Nanobody replacements against a Cytophagales HPt domain-containing protein

The target is an HPt domain-containing protein from Cytophagales, possibly one domain of it: MADKELIDLNQVRKIAYQDPDFTKEILNISIQEIPKITREIKTALEKKDSEASKQAVHKIKPTFYTLGSDHFGDLAKKVQDHLADGGELDSVIGEIEEIIAIEPVIIEEIKKKLTLLQGI

The starting binder is a nanobody (VHH), numbered sequentially along its chain: QVQLQESGGGLVQPGGSLRLSCAASGFTSRIKVMRWYRQAPGEEREFVAFIVSGSGYTNYADSVKGRFTISRDNGKNTLYLQMNSLKPEDTAVYFCVANSAFEPPSWGQGTQVTVSS

This is the structural model for those sequences.
């Protein structure tokens, strides 16, 4: 199996139409937005609020796909679909907690990708 | 709330192998991501690998891909790093790190790996 990048810079470039400045902008926006949305997820889960949890996970899902972080995009989709179908919040707590716990790793990797884009 | 203890470091010749272990204790059921980092003298900490507890999804730094393997022992709360084809540039203190959803990351004290002729 080929190792899948946590952040796929080729995917981000594709979204940015190969524009280096737009590529950097997407990464910068993600650094700001992922922590905000993760805080929403945490708050919703602490309150055991299924609807708020669904909405917050729905909100972060496209950011994962834009970054090429398909494992976490798929995980977010699984959680959202489960809750939308009326599934119990308790049965997806583990998955939601994985999404929360990866945040510092994702942020660290986005920053590394920005450094790489210093223009060789 | 989680304590981490690394072991398995040592002195090894280039091309050799070591297996690092990290024993987790305390509220280990809350751990969702486990990681290895390393730090050589005078350098910043460097990401090595991580594993997600539920899915088993793994990721590696480019510098160790194909040589290092991260794994976890089901039910024993032990994280492993199998290091093969070791090089002098792998010399560092290796740290185990655990991430949970609602607590700050926990770090071990580190174990020294020295790769020298």
């Amino acid at each position: 199996m080929a190792d899948k990048e946590l952040i796929d810079l080729n995917q981000v470039r594709k979204i940015a139409y190969q524009d280096p400045d737009f590529t950097k902008e997407i990464l910068n926006i993600s650094i700001q937005e992922i922590p905000k949305i993760t805080r929403e997820i945490k708050t919703a889960l602490e309150k055991k609020d299924s609807e708020a949890s669904k909405q917050a996970v729905h909100k972060i899902k496209p950011t994962f796909y834009t970054l090429g972080s398909d494992h976490f995009g798929d995980l977010a989709k699984k959680v959202q679909d489960h809750l939308a179908d009326g599934g119990e919040l308790d049965s997806v707590i583990g998955e939601i907690e994985e999404i929360i716990a990866i945040e510092p790793v994702i942020i660290e990797e986005i920053k590394k990708k920005l450094t790489l884009l210093q223009g060789i | 709330q989680v304590q981490l203890q690394e072991s398995g470091g040592g002195l090894v010749q280039p091309g050799g192998s070591l297996r690092l272990s990290c024993a987790a204790s305390g509220f280990t059921s809350r751990i969702k991501v486990m990681r290895w980092y390393r730090q050589a003298p005078g350098e910043e900490r460097e990401f090595v690998a991580f594993i997600v507890s539920g899915s088993g999804y793994t990721n590696y730094a480019d510098s160790v891909k194909g040589r290092f393997t991260i794994s976890r022992d089901n039910g024993k709360n032990t994280l492993y790093l199998q290091m093969n084809s070791l090089k002098p540039e792998d010399t560092a203190v290796y740290f185990c790190v655990a991430n949970s959803a609602f607590e700050p990351p926990s770090w071990g004290q580190g174990t020294q790996v020295t790769v020298s002729s």

Every structure and every effect on binding described here comes from computation, not from an experiment.

The first mutant is A101S, in the binder's CDR3, where the alanine rests against target E97 and I100. It ranks far lower than the starting design, which remains the reference. The mutant cannot be placed reliably on the target. A likely reason is that a hydroxyl is poorly suited to a spot beside the hydrocarbon side chain of target I100.

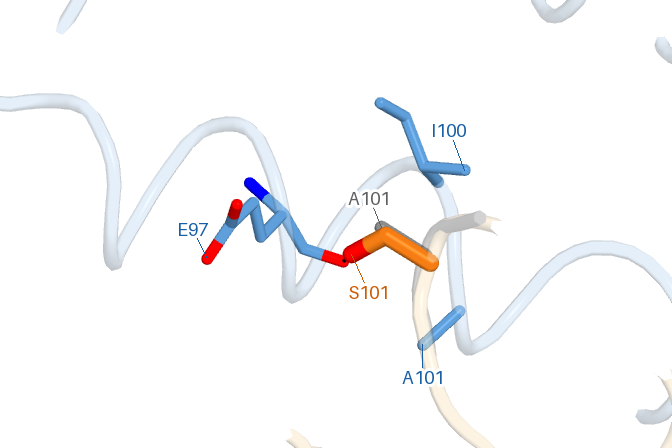
A101S is shown near target E97, I100 and A101, with the old side chain in gray, the new one in orange and target residues in blue. Dashes in these pictures mark polar contacts in a single prediction; a bond that most other predictions lack is treated as absent in the text.

Y57K/A101F replaces the same alanine along with a CDR2 tyrosine that lies against target H71 and F72. Computed binding goes down sharply, and no dependable pose emerges. Lysine lacks a ring to lay against those two residues, and phenylalanine may be too large for the alanine's space, but the two effects cannot be separated.

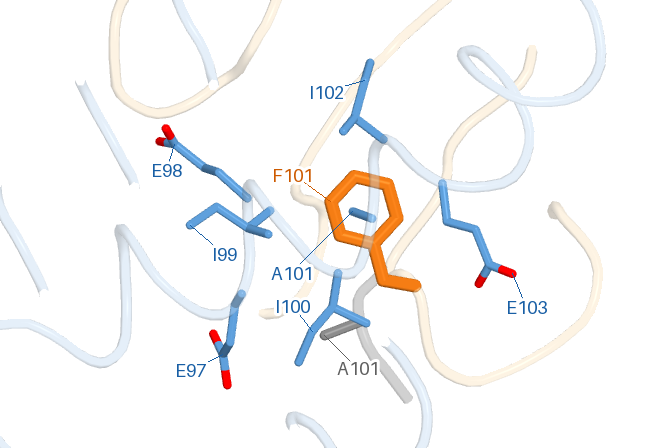
A101F, overlaid on the earlier design's pose, is shown with target residues E97 through E103.

In S55Y/N59S/N99I, the CDR2 serine only grazes target H71 and E98, N59 hydrogen-bonds to the backbone of target K4, and N99 in CDR3 brushes target A101 and P104. Predicted binding is greatly reduced. The binder's position becomes uncertain, leaving no contacts to interpret. Crowding by the tyrosine and loss of either asparagine's amide are all plausible causes.

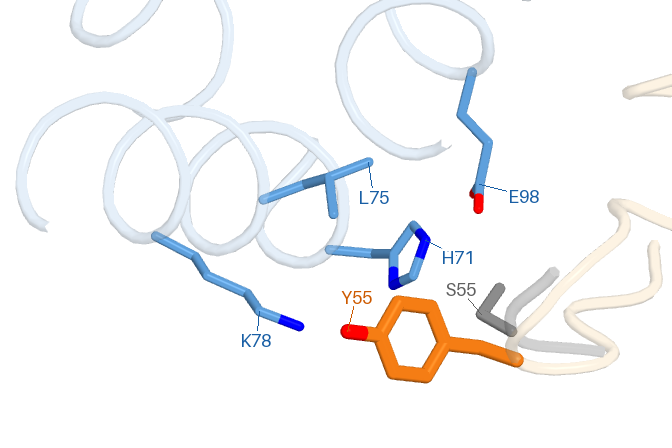
S55Y is shown with target H71, L75, K78 and E98.

Y57R/F102M replaces two aromatic residues: the tyrosine against target H71 and F72, and a CDR3 phenylalanine nestled among target K42, L45, E46 and E97. This mutant ranks far below the reference and has no well-defined pose. Flexible side chains probably fill these sites less well than rigid rings, though either replacement could be responsible.

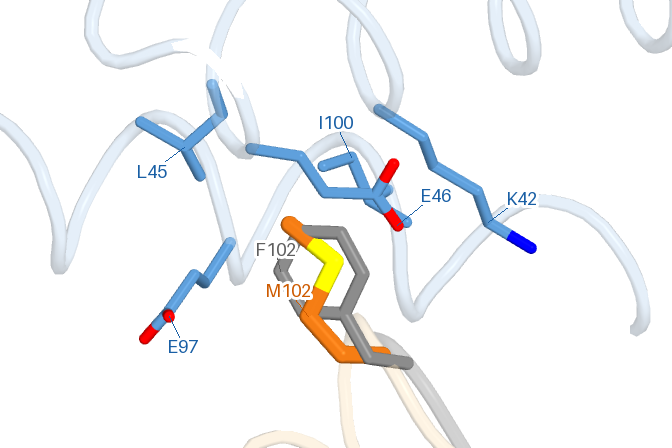
F102M is shown among target K42, L45, E46, E97 and I100.

G54K puts a long, positive side chain on a CDR2 glycine whose backbone hydrogen-bonds to target E98. Computed binding goes down. The backbone bond disappears, and the lysine makes only glancing contact with that glutamate. Opposite charges alone are evidently not enough, and in this version of the loop the replacement may disturb the backbone's approach.

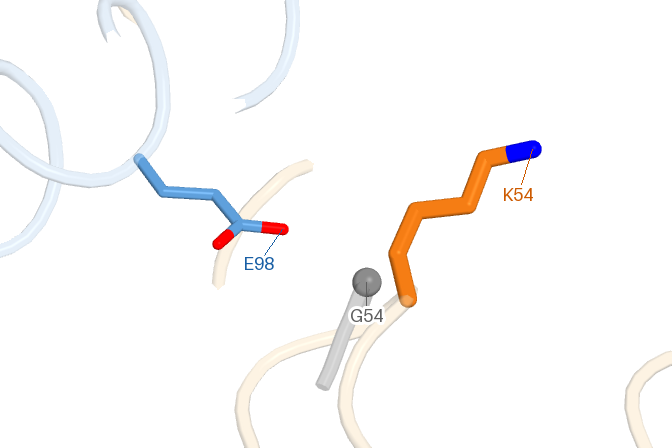
G54K is shown beside target E98.

V52T exchanges a methyl group for a hydroxyl on a CDR2 valine that sits against target E98. Predicted binding is greatly improved, and this mutant becomes the reference. Threonine keeps the contact and adds a hydrogen bond to the glutamate. Binder S55 now bonds to target E98 through both side chain and backbone, and binder N99 bonds to the backbone of target A101. The likely explanation is that threonine preserves valine's branched shape while giving the carboxylate a polar partner, helping the neighboring residues settle around it.

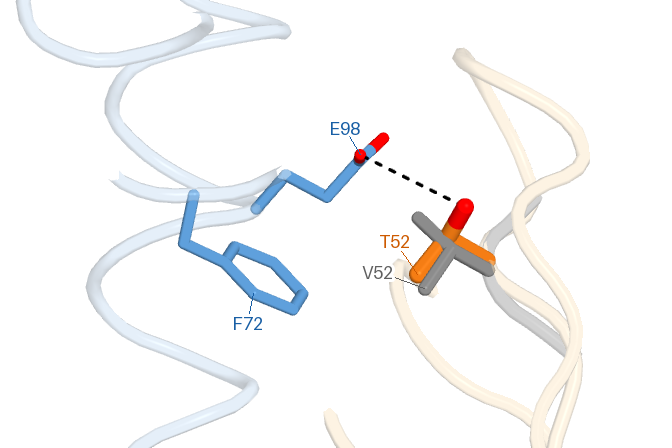
V52T is shown with target F72 and E98.

S53N/Y57H/N99V alters a CDR2 serine at the edge of target E98, the tyrosine now touching target A2, H71 and F72, and the asparagine bonded to the backbone of target A101. The mutant ranks much lower. Its placement is unreliable, so no single cause stands out. Valine cannot make the asparagine's side-chain hydrogen bond, and histidine offers a smaller, more polar ring than tyrosine.

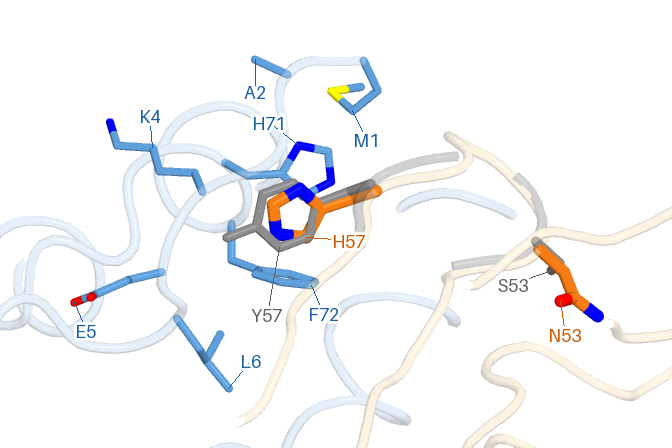
Y57H and S53N are shown, with target residues including A2, L6, H71 and F72.

S55T adds a methyl group to the serine that hydrogen-bonds to target H71 and E98. Predicted binding is essentially unchanged, and the replacement is not kept. Threonine preserves the hydrogen bonds, including the one from its backbone, and fits more closely against both residues. The hydroxyl appears to be the useful part, with the methyl merely tolerated.

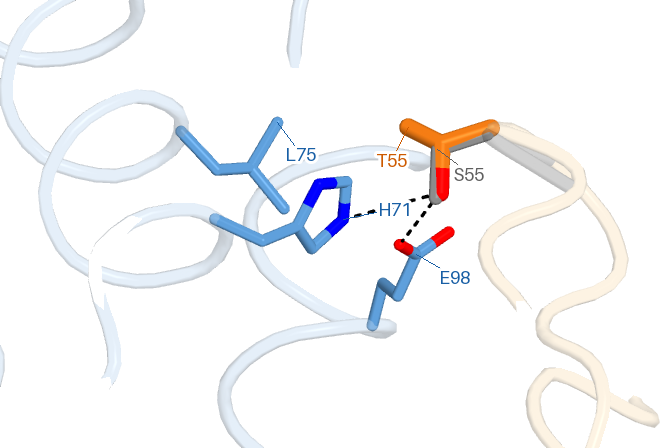
S55T is shown with target H71, L75 and E98.

F102G removes the CDR3 ring that lies among target K42, L45, E46 and E97. Computed binding falls steeply. Glycine only skims target K42 and I100, and binder N99 loses its bond to the target backbone. A new salt bridge between binder K65 and target E5 does not compensate. The ring probably anchors CDR3 by covering the leucine and the hydrocarbon stems of the charged residues, and glycine may also loosen the loop.

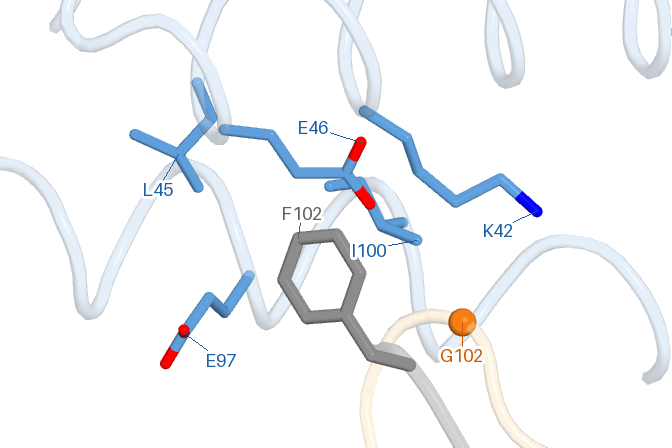
F102G is shown with target K42, L45, E46, E97 and I100.

S53T/G54K changes adjacent CDR2 residues, the serine that lightly touches target E98 and the glycine whose backbone bonds to it. This mutant ranks higher and takes over as the reference. K54 keeps the backbone bond and lies along target G94, E95 and E98, while T53 remains a marginal contact and binder T52 loses its hydrogen bond to the glutamate. G54K ranked lower on its own in the starting design, so its effect seems to depend on its neighbors. The threonines at 52 and 53 may shape the loop to accept it, but neither new replacement can be credited alone.

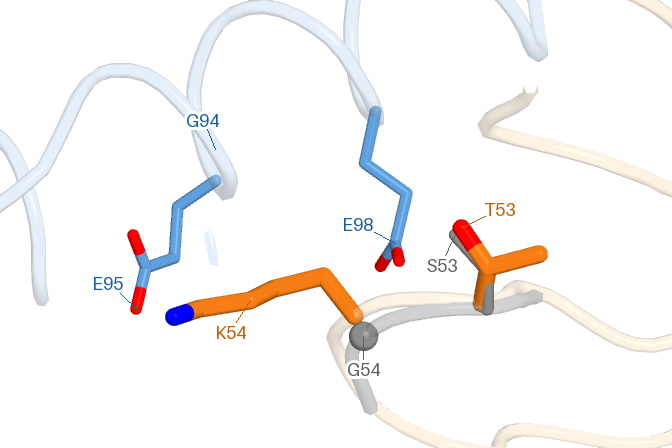
G54K and S53T are shown with target G94, E95 and E98.

In T52N/Y57L, the binder's threonine starts out against target F72 and E98, and its tyrosine against target H71 and F72. Predicted binding is severely reduced, with no trustworthy pose. Asparagine is polar but lacks threonine's branching next to the backbone, and leucine lacks a ring, so both could upset the fit around target F72.

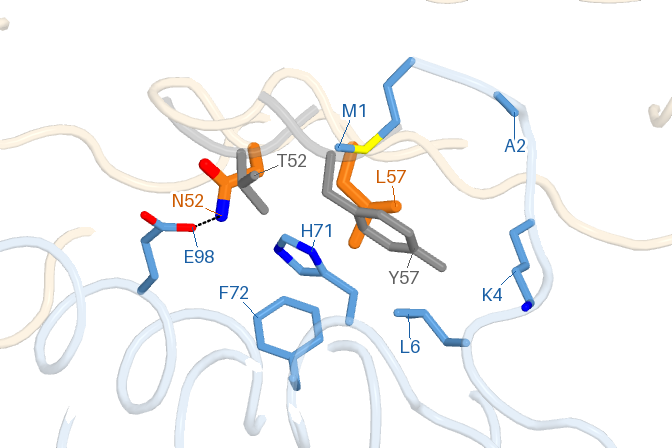
Y57L and T52N are shown, with target residues including L6, H71, F72 and E98.

Y57L alone tests the tyrosine's contact with target H71 and F72. Computed binding again goes far down. Leucine still reaches both residues, although binder T52 no longer touches target F72. The contacts do little to explain so large a loss. Tyrosine's flat ring or its hydroxyl presumably supplies something that a simple hydrophobic side chain cannot, and this replacement may be enough to account for the preceding result.

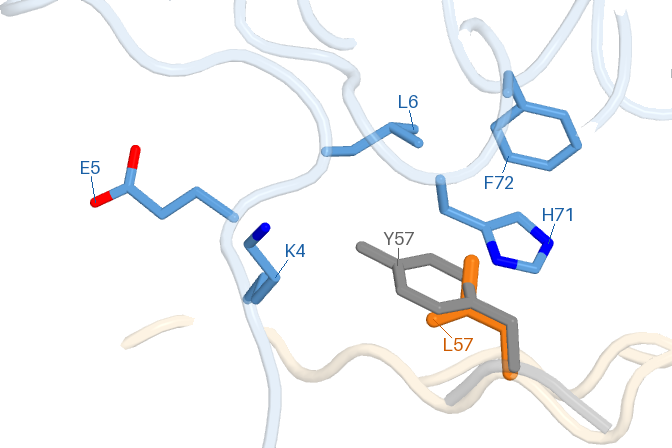
Y57L is shown with target K4, E5, L6, H71 and F72.

K32A/S55T/S100T touches all three CDRs. Binder K32, in CDR1, forms a salt bridge with target E97 and also contacts target E98 and A101. S55 hydrogen-bonds to target H71 and E98, and S100, in CDR3, just reaches target A101. Predicted binding is improved, and all three replacements pass into the reference. A32 touches only target E98, T55 keeps the serine's bonds while lying closer against that glutamate, and T100 stays peripheral. Binder T52 regains its hydrogen bond to target E98 and loses contact with target F72. The salt bridge is thus dispensable in this combination. The gain may reflect a better arrangement around the glutamate, but it cannot be assigned to one replacement, and S55T alone made no clear difference earlier.

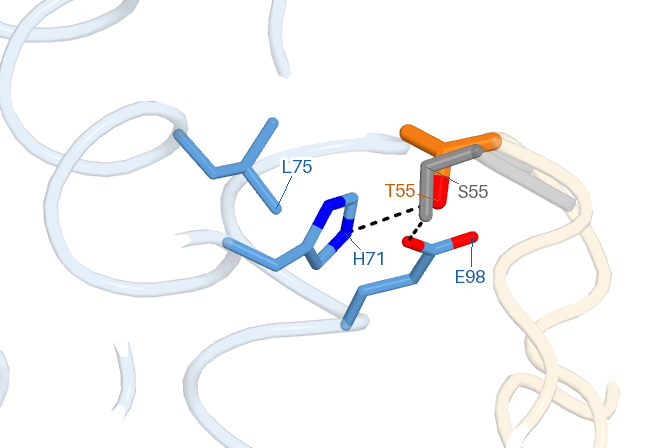
The S55T replacement is shown with target H71, L75 and E98.

F50Y/A101D adds a hydroxyl to the CDR2 phenylalanine that covers target L6, I102 and V105, and a charge to the alanine against target E97 and I100. The mutant ranks far lower, and its pose is unresolved. Either change could be costly, since the hydroxyl faces a hydrophobic patch and the aspartate would sit beside a glutamate of like charge.

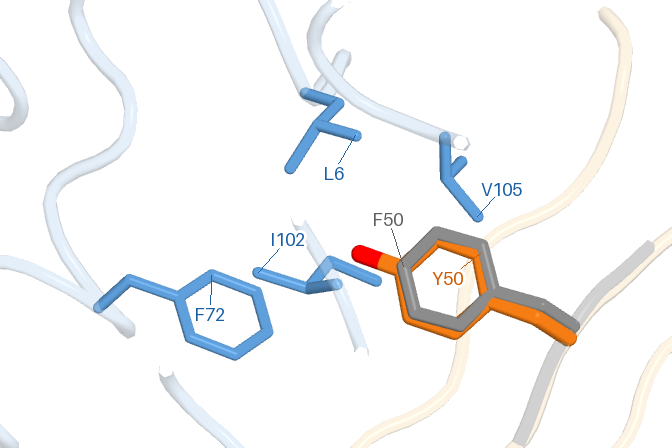
F50Y is shown with target L6, F72, I102 and V105.

K54T shortens and neutralizes the binder lysine that runs along target G94, E95 and E98. Computed binding stays about level, so the reference keeps K54. Threonine touches the same residues and retains the backbone bond to target E98, while binder A32 picks up target E97 and binder F50 picks up target F72. This suggests that backbone position and surface contact matter more here than positive charge.

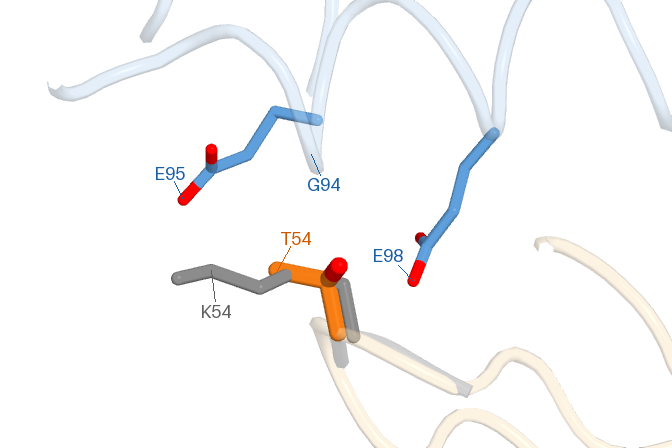
K54T is shown with target G94, E95 and E98.

T100I swaps a hydroxyl-bearing CDR3 residue, only faintly in contact with target A101, for a larger hydrophobic one. Predicted binding is reduced. Isoleucine has no lasting contact with the target, though binder A32 gains contact with target E97 and binder T52 with target F72. These contacts do not explain the loss, which may instead arise from a change in the shape of CDR3.

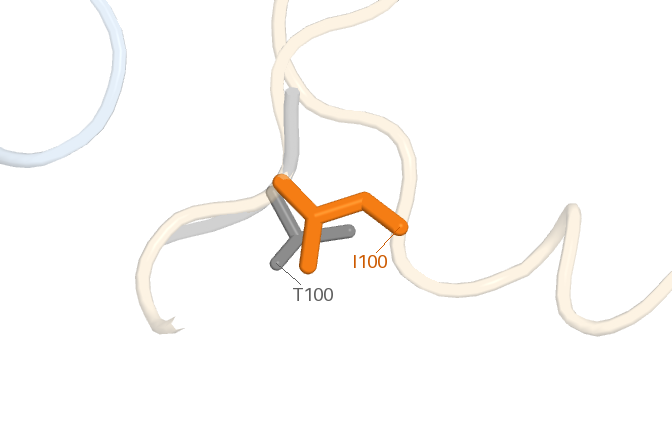
T100I is shown with no target residue close enough to be drawn.

R35N/F50R replaces a CDR1 arginine resting on target V105 and the phenylalanine spanning target L6, I102 and V105. It ranks below the reference. N35 hardly reaches the valine, R50 keeps the valine but gives up target L6 and I102, and binder N99 loses its bond to the target backbone. Poorer coverage of the hydrophobic patch is the likely cost, and both replacements may contribute.

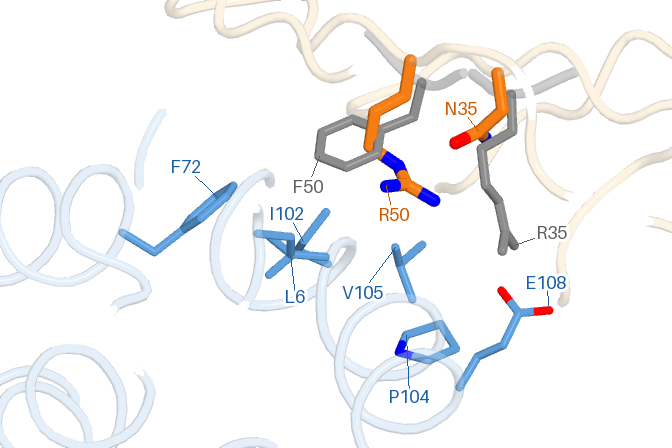
F50R and R35N are shown, with target residues including L6, I102, V105 and E108.

Y57T/N59F removes the ring against target H71 and F72 and introduces one in place of the asparagine bonded to the backbone of target K4. Computed binding goes down. T57 touches only target H71, and binder T55 loses its hydrogen bond to that histidine. F59 trades the asparagine's bond for contact along the target loop at K4, E5 and L6, and binder F50 reaches target F72. The added surface apparently does not make up for the missing tyrosine and hydrogen bonds.

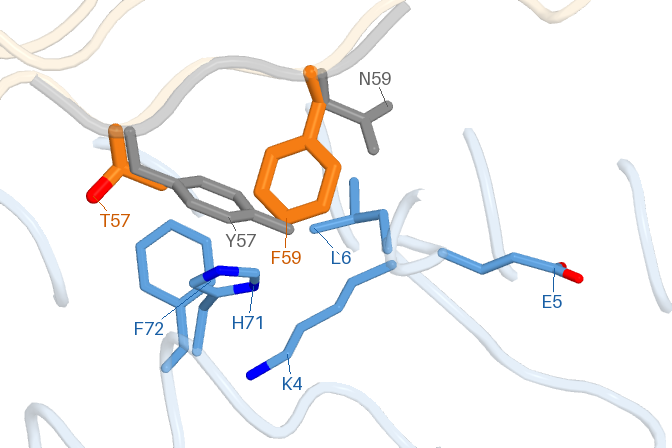
N59F and Y57T are shown with target K4, E5, L6, H71 and F72.

R35Y puts an aromatic ring in place of the arginine lying on target V105. Predicted binding is about the same, and the reference retains R35. Tyrosine maintains the contact, while binder F102 loses touch with target L45. Reaching the valine seems to count for more at this position than carrying a charge.

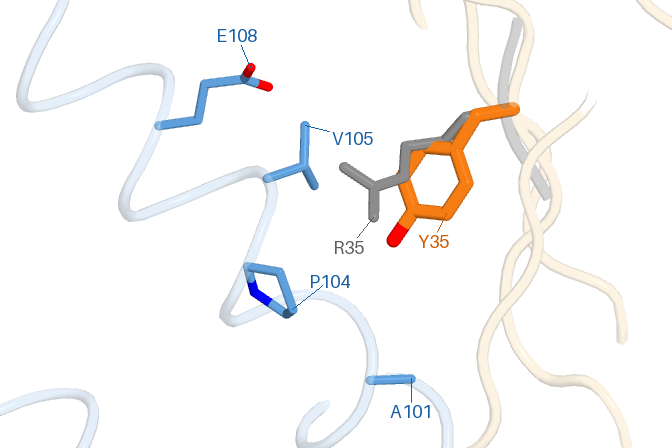
R35Y is shown with target A101, P104, V105 and E108.

The best design overall is K32A/V52T/S53T/G54K/S55T/S100T, which ranks far higher than the starting nanobody and has a confidently modelled interface. Its sequence is: QVQLQESGGGLVQPGGSLRLSCAASGFTSRIAVMRWYRQAPGEEREFVAFITTKTGYTNYADSVKGRFTISRDNGKNTLYLQMNSLKPEDTAVYFCVANTAFEPPSWGQGTQVTVSS

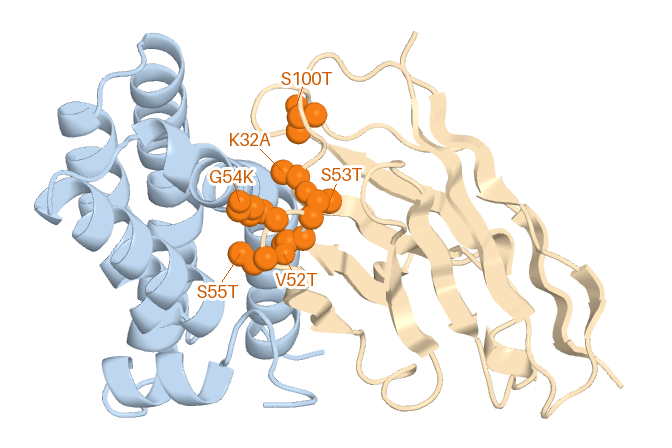
The whole final complex is shown with the target in pale blue, the binder in pale orange and the side chains that differ from the start as orange spheres.

Against this target, the predictions favor a CDR2 that surrounds the helical residue E98 with hydrogen-bond donors. The final binder supplies hydroxyls from T52 and T55 and backbone groups from positions 53 to 55, with T55 also bonding to target H71. V52T is the clearest single gain. Positive charge appears less important despite the acidic surface: lysine and threonine serve about equally at binder position 54 in the later loop, tyrosine can stand in for R35, and the best design does without the K32 salt bridge.

The predictions also favor keeping the binder's aromatic residues Y57 against target H71 and F72, F102 against target K42, L45 and E46, and F50 over target L6, I102 and V105. Binder position 101 appears to need a small nonpolar side chain beside target I100. Binder N59 and N99 bond to the target backbone and are worth retaining, although they, like F50, were replaced only in combinations. Framework Y37 hydrogen-bonds to target E108 but is untested. The replacements to avoid on this evidence are those that remove the aromatic rings, make binder A101 polar or bulky, or put isoleucine at binder position 100.